Designing a minibinder against a bacterial DUF2442 domain-containing protein

This site on a bacterial DUF2442 domain-containing protein mixes acidic side chains with aromatic and aliphatic ones, many of them in loops. Covering nonpolar surface is generally favorable, but stripping water from nearby charges is costly, and a binder has to balance the two. All structures and binding outcomes described here were computed, not measured.

Target sequence: MFLQVTAAKYVNGYKIELSFNDGRHGIADLTDALSGPVFEPLNNESQFSDFRVDEELETIVWATGADMAPEYLYFQAFKDNKELQEQFRQWGYIHQ

Starting minibinder, 86 residues: MLTREEVNALIKRKAKELNAILRVKLRDKNGEVVGAFVAPIKDENGEPYEIPPELVPDGVFISDVRLYLPDDGNPGASYRSYYDLN

Each trial applied replacements to the best design so far, called the reference. Initially, the binder's three strands met the target around Phe2, Glu58, Asp67 and Glu71, while a binder loop reached target Phe39 and Tyr72.

Trial 1, Ile21→Leu/Asp64→Arg, ranked far higher than the start and became the reference. On the first strand, isoleucine had only grazed target Trp91, whereas leucine lay against both Trp91 and Glu71. On the third strand, aspartate had sat near the like charge of target Glu56; arginine formed salt bridges with Glu56 and Glu58 and hydrogen-bonded to the Glu56 backbone. Better packing and relief of repulsion are both plausible causes, though the pose also shifted.

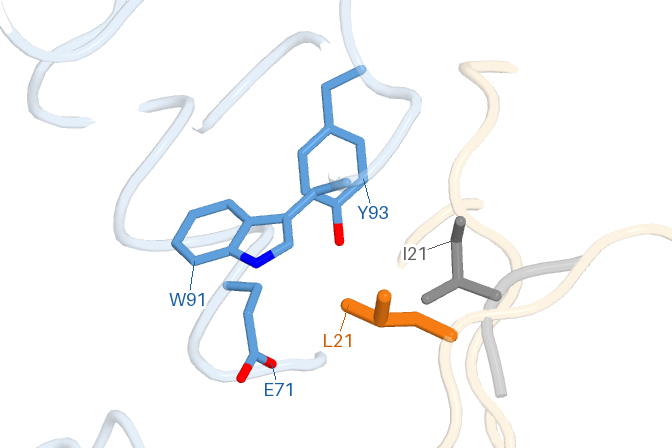
Ile21→Leu beside target Glu71, Trp91 and Tyr93, with the old side chain gray, the new one orange and target residues blue. Only one of the repeated predictions is pictured each time, with dashes for its possible hydrogen bonds; the text counts only contacts that most of the models share.

Trial 2, Tyr68→Trp/Gly76→Ile, underperformed badly in silico. The third-strand tyrosine had hydrogen-bonded to target Asp67 and rested along Asp67, Met68 and Ala69, a stretch that the loop glycine skimmed. The variant could not be placed reliably, so crowding by the larger side chains is only a guess.

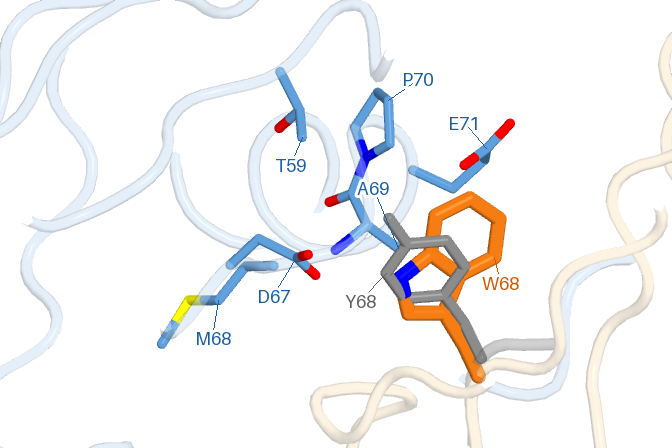
Tyr68→Trp with target Thr59 and Asp67 through Glu71.

In trial 3, Asn19→Asp/Pro70→Leu/Asp72→Pro was predicted to boost binding greatly, and all three loop replacements were carried forward. Binder positions 19 and 72 had no lasting target contact before or after, and leucine met target Tyr93 as proline had. Binder Gly76 gained a backbone hydrogen bond with target Ala69, while binder Lys25 and Arg27 let go of target Glu56. The loop may have settled into a better shape.

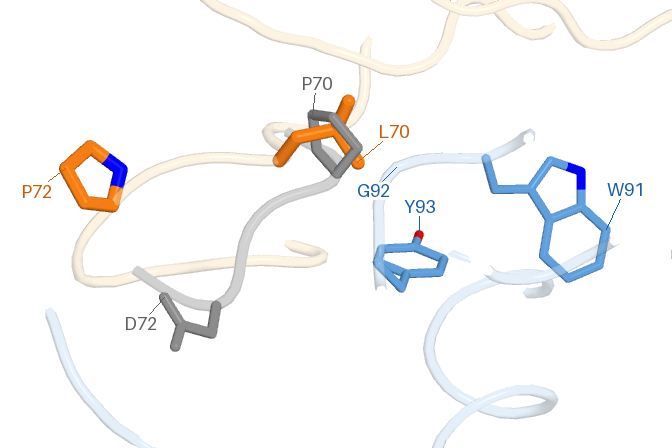
Pro70→Leu/Asp72→Pro with target Trp91, Gly92 and Tyr93.

Trial 4, Phe37→Asn/Tyr68→Trp, ranked far below this new reference. The second-strand phenylalanine had only brushed target Phe2, and asparagine made no steady contact. Tryptophan covered target Asp67 through Pro70 but lacked tyrosine's hydrogen bond to Asp67, suggesting that a larger ring could not make up for the hydroxyl.

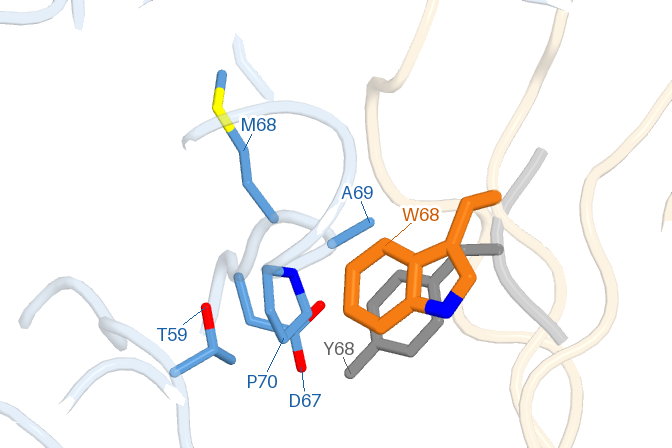
Tyr68→Trp with target Thr59 and Asp67 through Pro70.

Leu21→Ala/Asn74→Tyr, in trial 5, was expected to hurt substantially. Leucine had touched target Glu71, Trp91 and Tyr93, and alanine reached none of them. In the loop, tyrosine turned glancing contacts into packing against target Gly36 and Pro37, which apparently did not compensate.

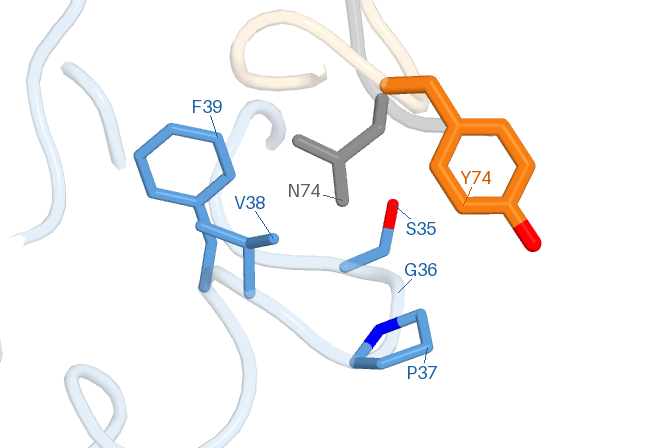
Asn74→Tyr beside target Ser35 through Phe39.

Trial 6, Arg23→Tyr/Tyr82→Ile, was predicted to diminish binding sharply. The first-strand arginine had bridged target Glu58 and Glu71, hydrogen-bonded to the Leu3 backbone, and lain against Phe2 and Pro70. Binder Tyr82, in the second helix, had covered target Pro37 and Val38. No dependable pose emerged, but removing a positive charge between two acids is a likely cost.

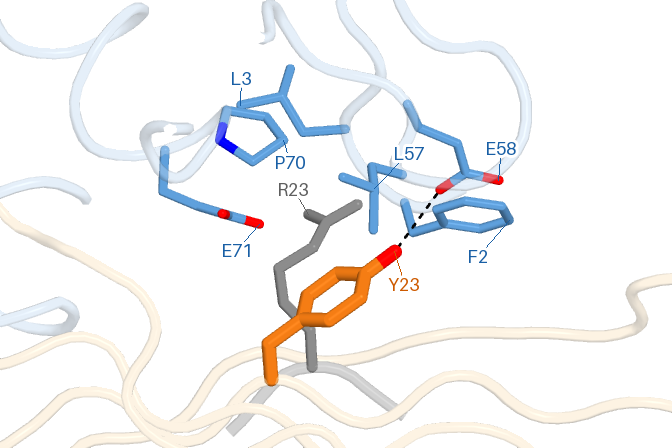
Arg23→Tyr among target Phe2, Leu3, Glu58 and Glu71.

With Tyr68→Ala/Ser78→Thr, trial 7 ranked much lower. Alanine kept only a faint touch on target Ala69, losing the ring's packing and its hydrogen bond to Asp67. The loop threonine bonded to target Asp67, which serine had merely skirted, so supplying that bond from elsewhere seemed insufficient.

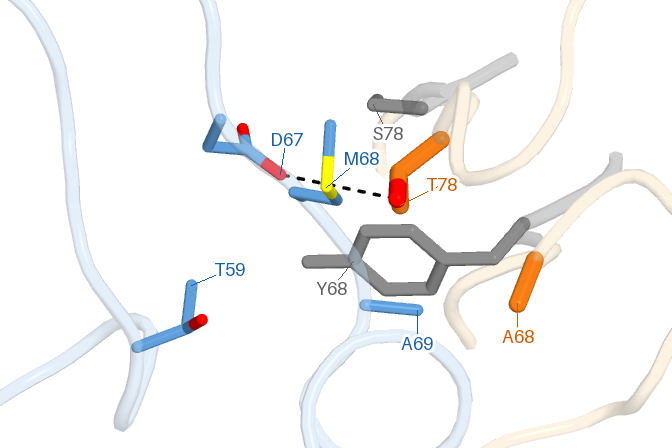
Tyr68→Ala/Ser78→Thr near target Asp67, Met68 and Ala69.

Trial 8, Leu21→Tyr/Tyr68→His, underperformed by a wide margin in silico. Tyrosine at 21 added hydrogen bonds to target Glu71 and Tyr93 but gave up leucine's contact with Trp91. Histidine retained target Ala69 while losing Asp67 and Met68. New polar bonds must repay the cost of shedding water, and these probably did not offset the losses.

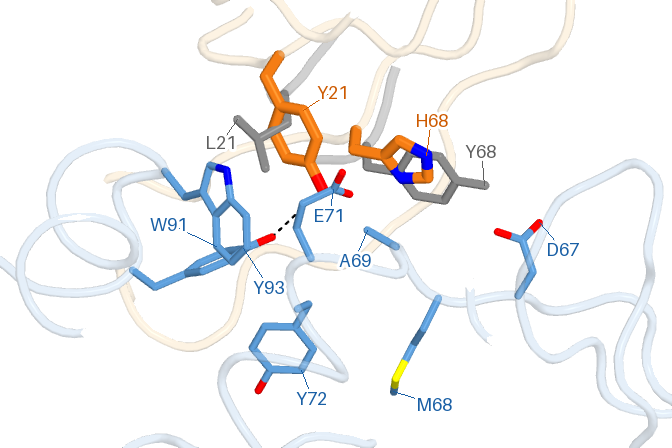
Leu21→Tyr/Tyr68→His with target Asp67, Ala69, Glu71, Trp91 and Tyr93.

In trial 9, Tyr68→Arg/Leu70→Glu/Tyr82→Phe was expected to hurt severely. The original residues had lain against target Asp67 through Ala69, Tyr93, and Pro37 and Val38, respectively. Two charges were introduced where neutral side chains had packed, but the modelled complex was too uncertain to explain the result.

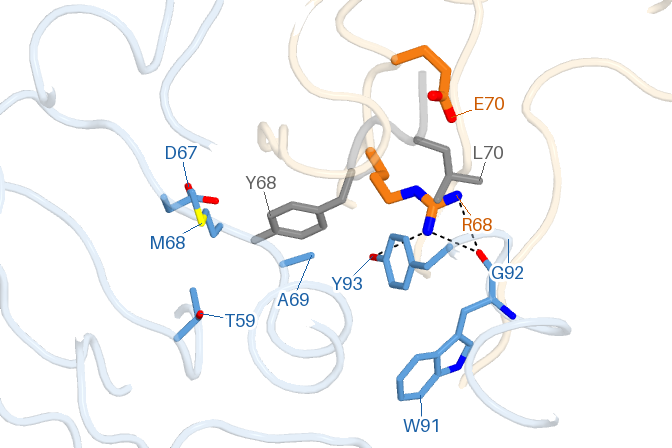
Tyr68→Arg/Leu70→Glu with target Asp67, Met68, Trp91 and Tyr93.

Trial 10, Arg23→Tyr/Ser78→Tyr, ranked far lower. It removed the arginine that paired with target Glu58 and Glu71 and put a bulky ring in place of a serine near target Asp67. As with the earlier tyrosine at 23, the binder's placement was unresolved, which casts suspicion on the shared replacement without isolating it.

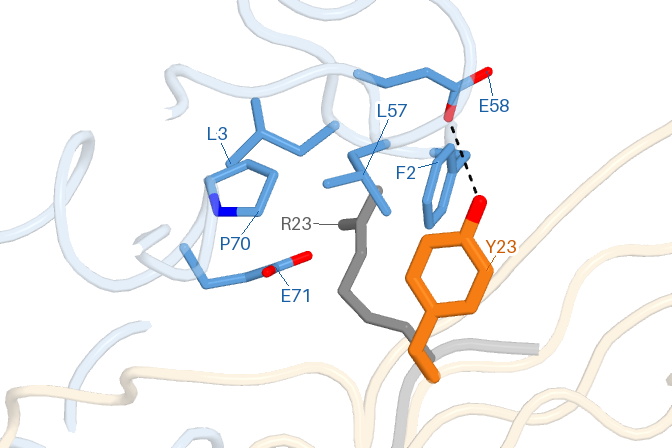
Arg23→Tyr with target Phe2, Glu58, Pro70 and Glu71.

For trial 11, Ala36→Ile/Arg66→Phe, the prediction was greatly diminished binding. On the second strand, isoleucine touched target Phe2 as alanine had, although binder Arg23 and Val38 lost their contacts with that ring. On the third, phenylalanine preserved arginine's packing against target Leu57 but not its salt bridge with Asp67. Either crowding or the missing charge could be responsible.

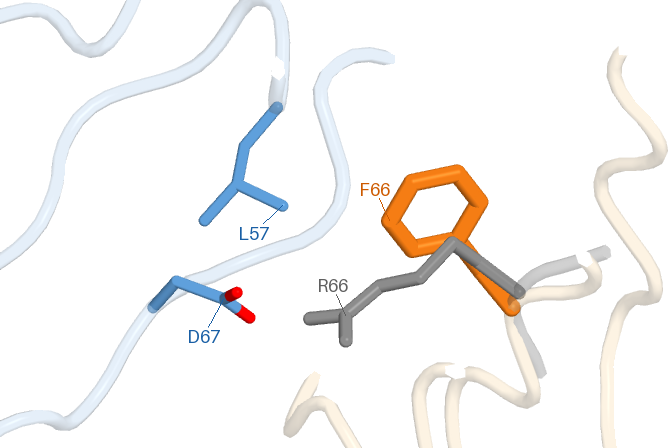
Arg66→Phe beside target Leu57 and Asp67.

Trial 12, Arg23→Ser/Arg64→Pro, heavily underperformed in silico. Serine reduced the network at position 23 to a light touch on target Phe2, and proline abandoned target Glu56 and Glu58. Binder Tyr68 also lost its hold on target Asp67. Proline lacks a backbone amide hydrogen, so it may additionally have disturbed the strand.

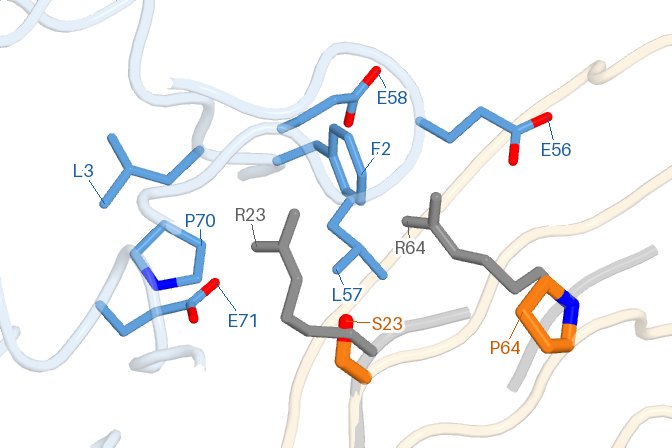
Arg23→Ser/Arg64→Pro with target Phe2, Glu56, Glu58 and Glu71.

Leu21→Ile/Arg66→Ala ranked much lower in trial 13. Isoleucine kept target Glu71 and Trp91 but missed Tyr93, while alanine lost both Leu57 and the Asp67 salt bridge. The binder loop also shed backbone hydrogen bonds to target Ser35 and Ala69, so the effects seemed to spread beyond the replaced positions.

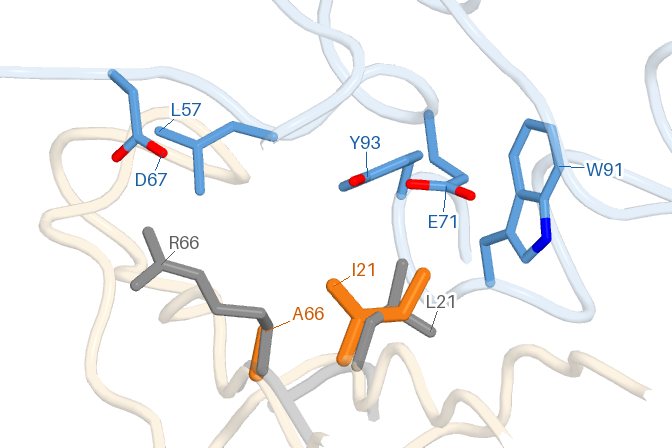
Leu21→Ile/Arg66→Ala with target Leu57, Asp67, Glu71, Trp91 and Tyr93.

Trial 14, Leu21→Ile/Val38→Ile/Arg64→Lys, was expected to hurt greatly. This time isoleucine at 21 lost target Glu71. On the second strand, isoleucine at 38 added target Trp91 to valine's contacts with Phe2 and Glu71. Lysine rested against target Glu56 without arginine's salt bridges or hydrogen bond. Even conservative replacements can change geometry enough to matter.

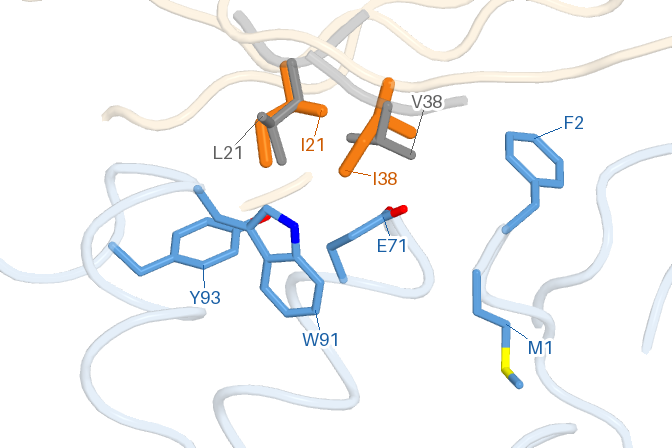
Val38→Ile/Leu21→Ile near target Phe2, Glu71, Trp91 and Tyr93.

In trial 15, Arg66→Pro/Leu70→Lys was predicted to diminish binding steeply. Proline lost the salt bridge to target Asp67 and scarcely reached Leu57, while lysine left target Tyr93 and only grazed Trp91. The pose shifted, as might follow from putting proline in a strand or a charge at a nonpolar contact.

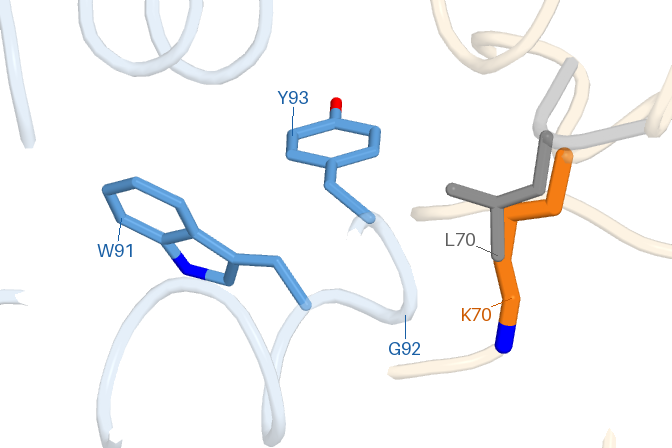
Leu70→Lys beside target Trp91, Gly92 and Tyr93.

Trial 16, Leu21→Ile/Lys25→Asn, ranked lower. Isoleucine held target Glu71 but neither Trp91 nor Tyr93, and farther along the first strand, asparagine exchanged lysine's salt bridge with target Glu58 for a hydrogen bond. Every isoleucine tried at 21 lost part of leucine's footprint, suggesting that branching next to the backbone fitted less well.

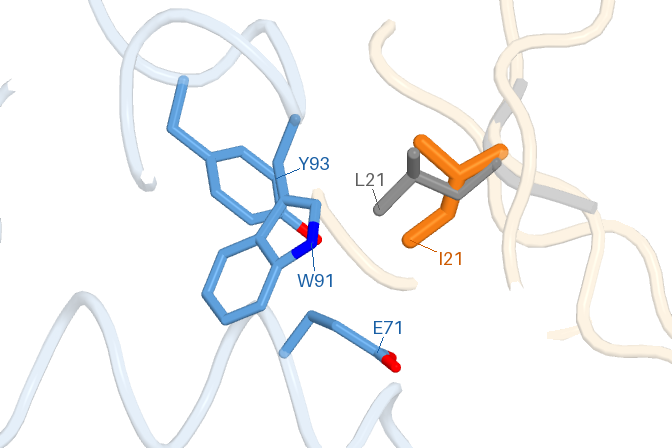
Leu21→Ile with target Glu71, Trp91 and Tyr93.

Trial 17, Gly73→Asp/Pro75→Met, outperformed the reference in silico and took its place. Aspartate kept glycine's backbone hydrogen bonds to target Ser35 and Gly36. In the same loop, methionine retained proline's contact with target Tyr72 and also reached Tyr93. A flexible nonpolar chain spanning two rings is a plausible source of the gain, which came although binder Arg64 lost its salt bridge to target Glu56.

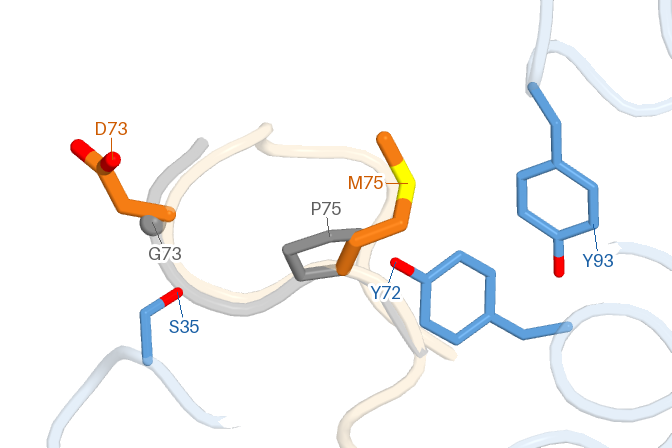
Pro75→Met/Gly73→Asp with target Ser35, Tyr72 and Tyr93.

Trial 18, Arg64→Ser/Ser81→Thr, ranked about level with the reference and was not kept. Serine at 64 gave up the bonds to target Glu56 and Glu58, and threonine, in the second helix, lost the contact with target Val38. Binder Arg64 thus appeared dispensable here, so the gain in trial 1 may have owed more to removing aspartate or introducing leucine.

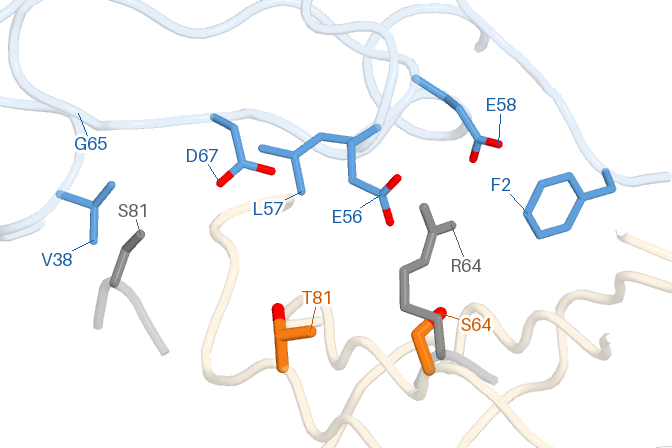
Arg64→Ser/Ser81→Thr with target Val38, Glu56 and Glu58.

The best design overall came from trial 17 and ranked far above the start, with a confidently predicted interface. It carried Asn19→Asp/Ile21→Leu/Asp64→Arg/Pro70→Leu/Asp72→Pro/Gly73→Asp/Pro75→Met.

Final sequence: MLTREEVNALIKRKAKELDALLRVKLRDKNGEVVGAFVAPIKDENGEPYEIPPELVPDGVFISRVRLYLLDPDNMGASYRSYYDLN

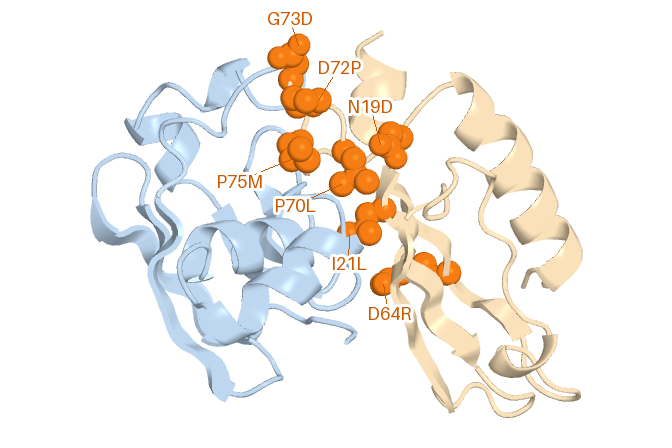
The whole final complex, with the target pale blue, the binder pale orange and side chains that differ from the start as orange spheres.

Because replacements always came in groups, the preferences of single positions remain inferences. The predictions favor positive charges on the binder's strands facing the target's acids: Arg23 between target Glu58 and Glu71, Arg66 at target Asp67, and probably Lys25 at target Glu58. They favor tyrosine at binder position 68, combining a hydrogen bond to target Asp67 with packing along Met68 and Ala69. For the target's aromatic patch of Tyr72, Trp91 and Tyr93, they favor nonpolar partners, namely binder Leu21, Leu70 and Met75, supported by a loop whose backbone bonds to target Ser35, Gly36 and Ala69. Binder position 64 seems to accept arginine or serine, with an acid best avoided. The predictions disfavor proline in the third strand, charges at binder position 70, alanine, isoleucine or tyrosine at 21, and giving up binder Arg23, Arg66 or Tyr68.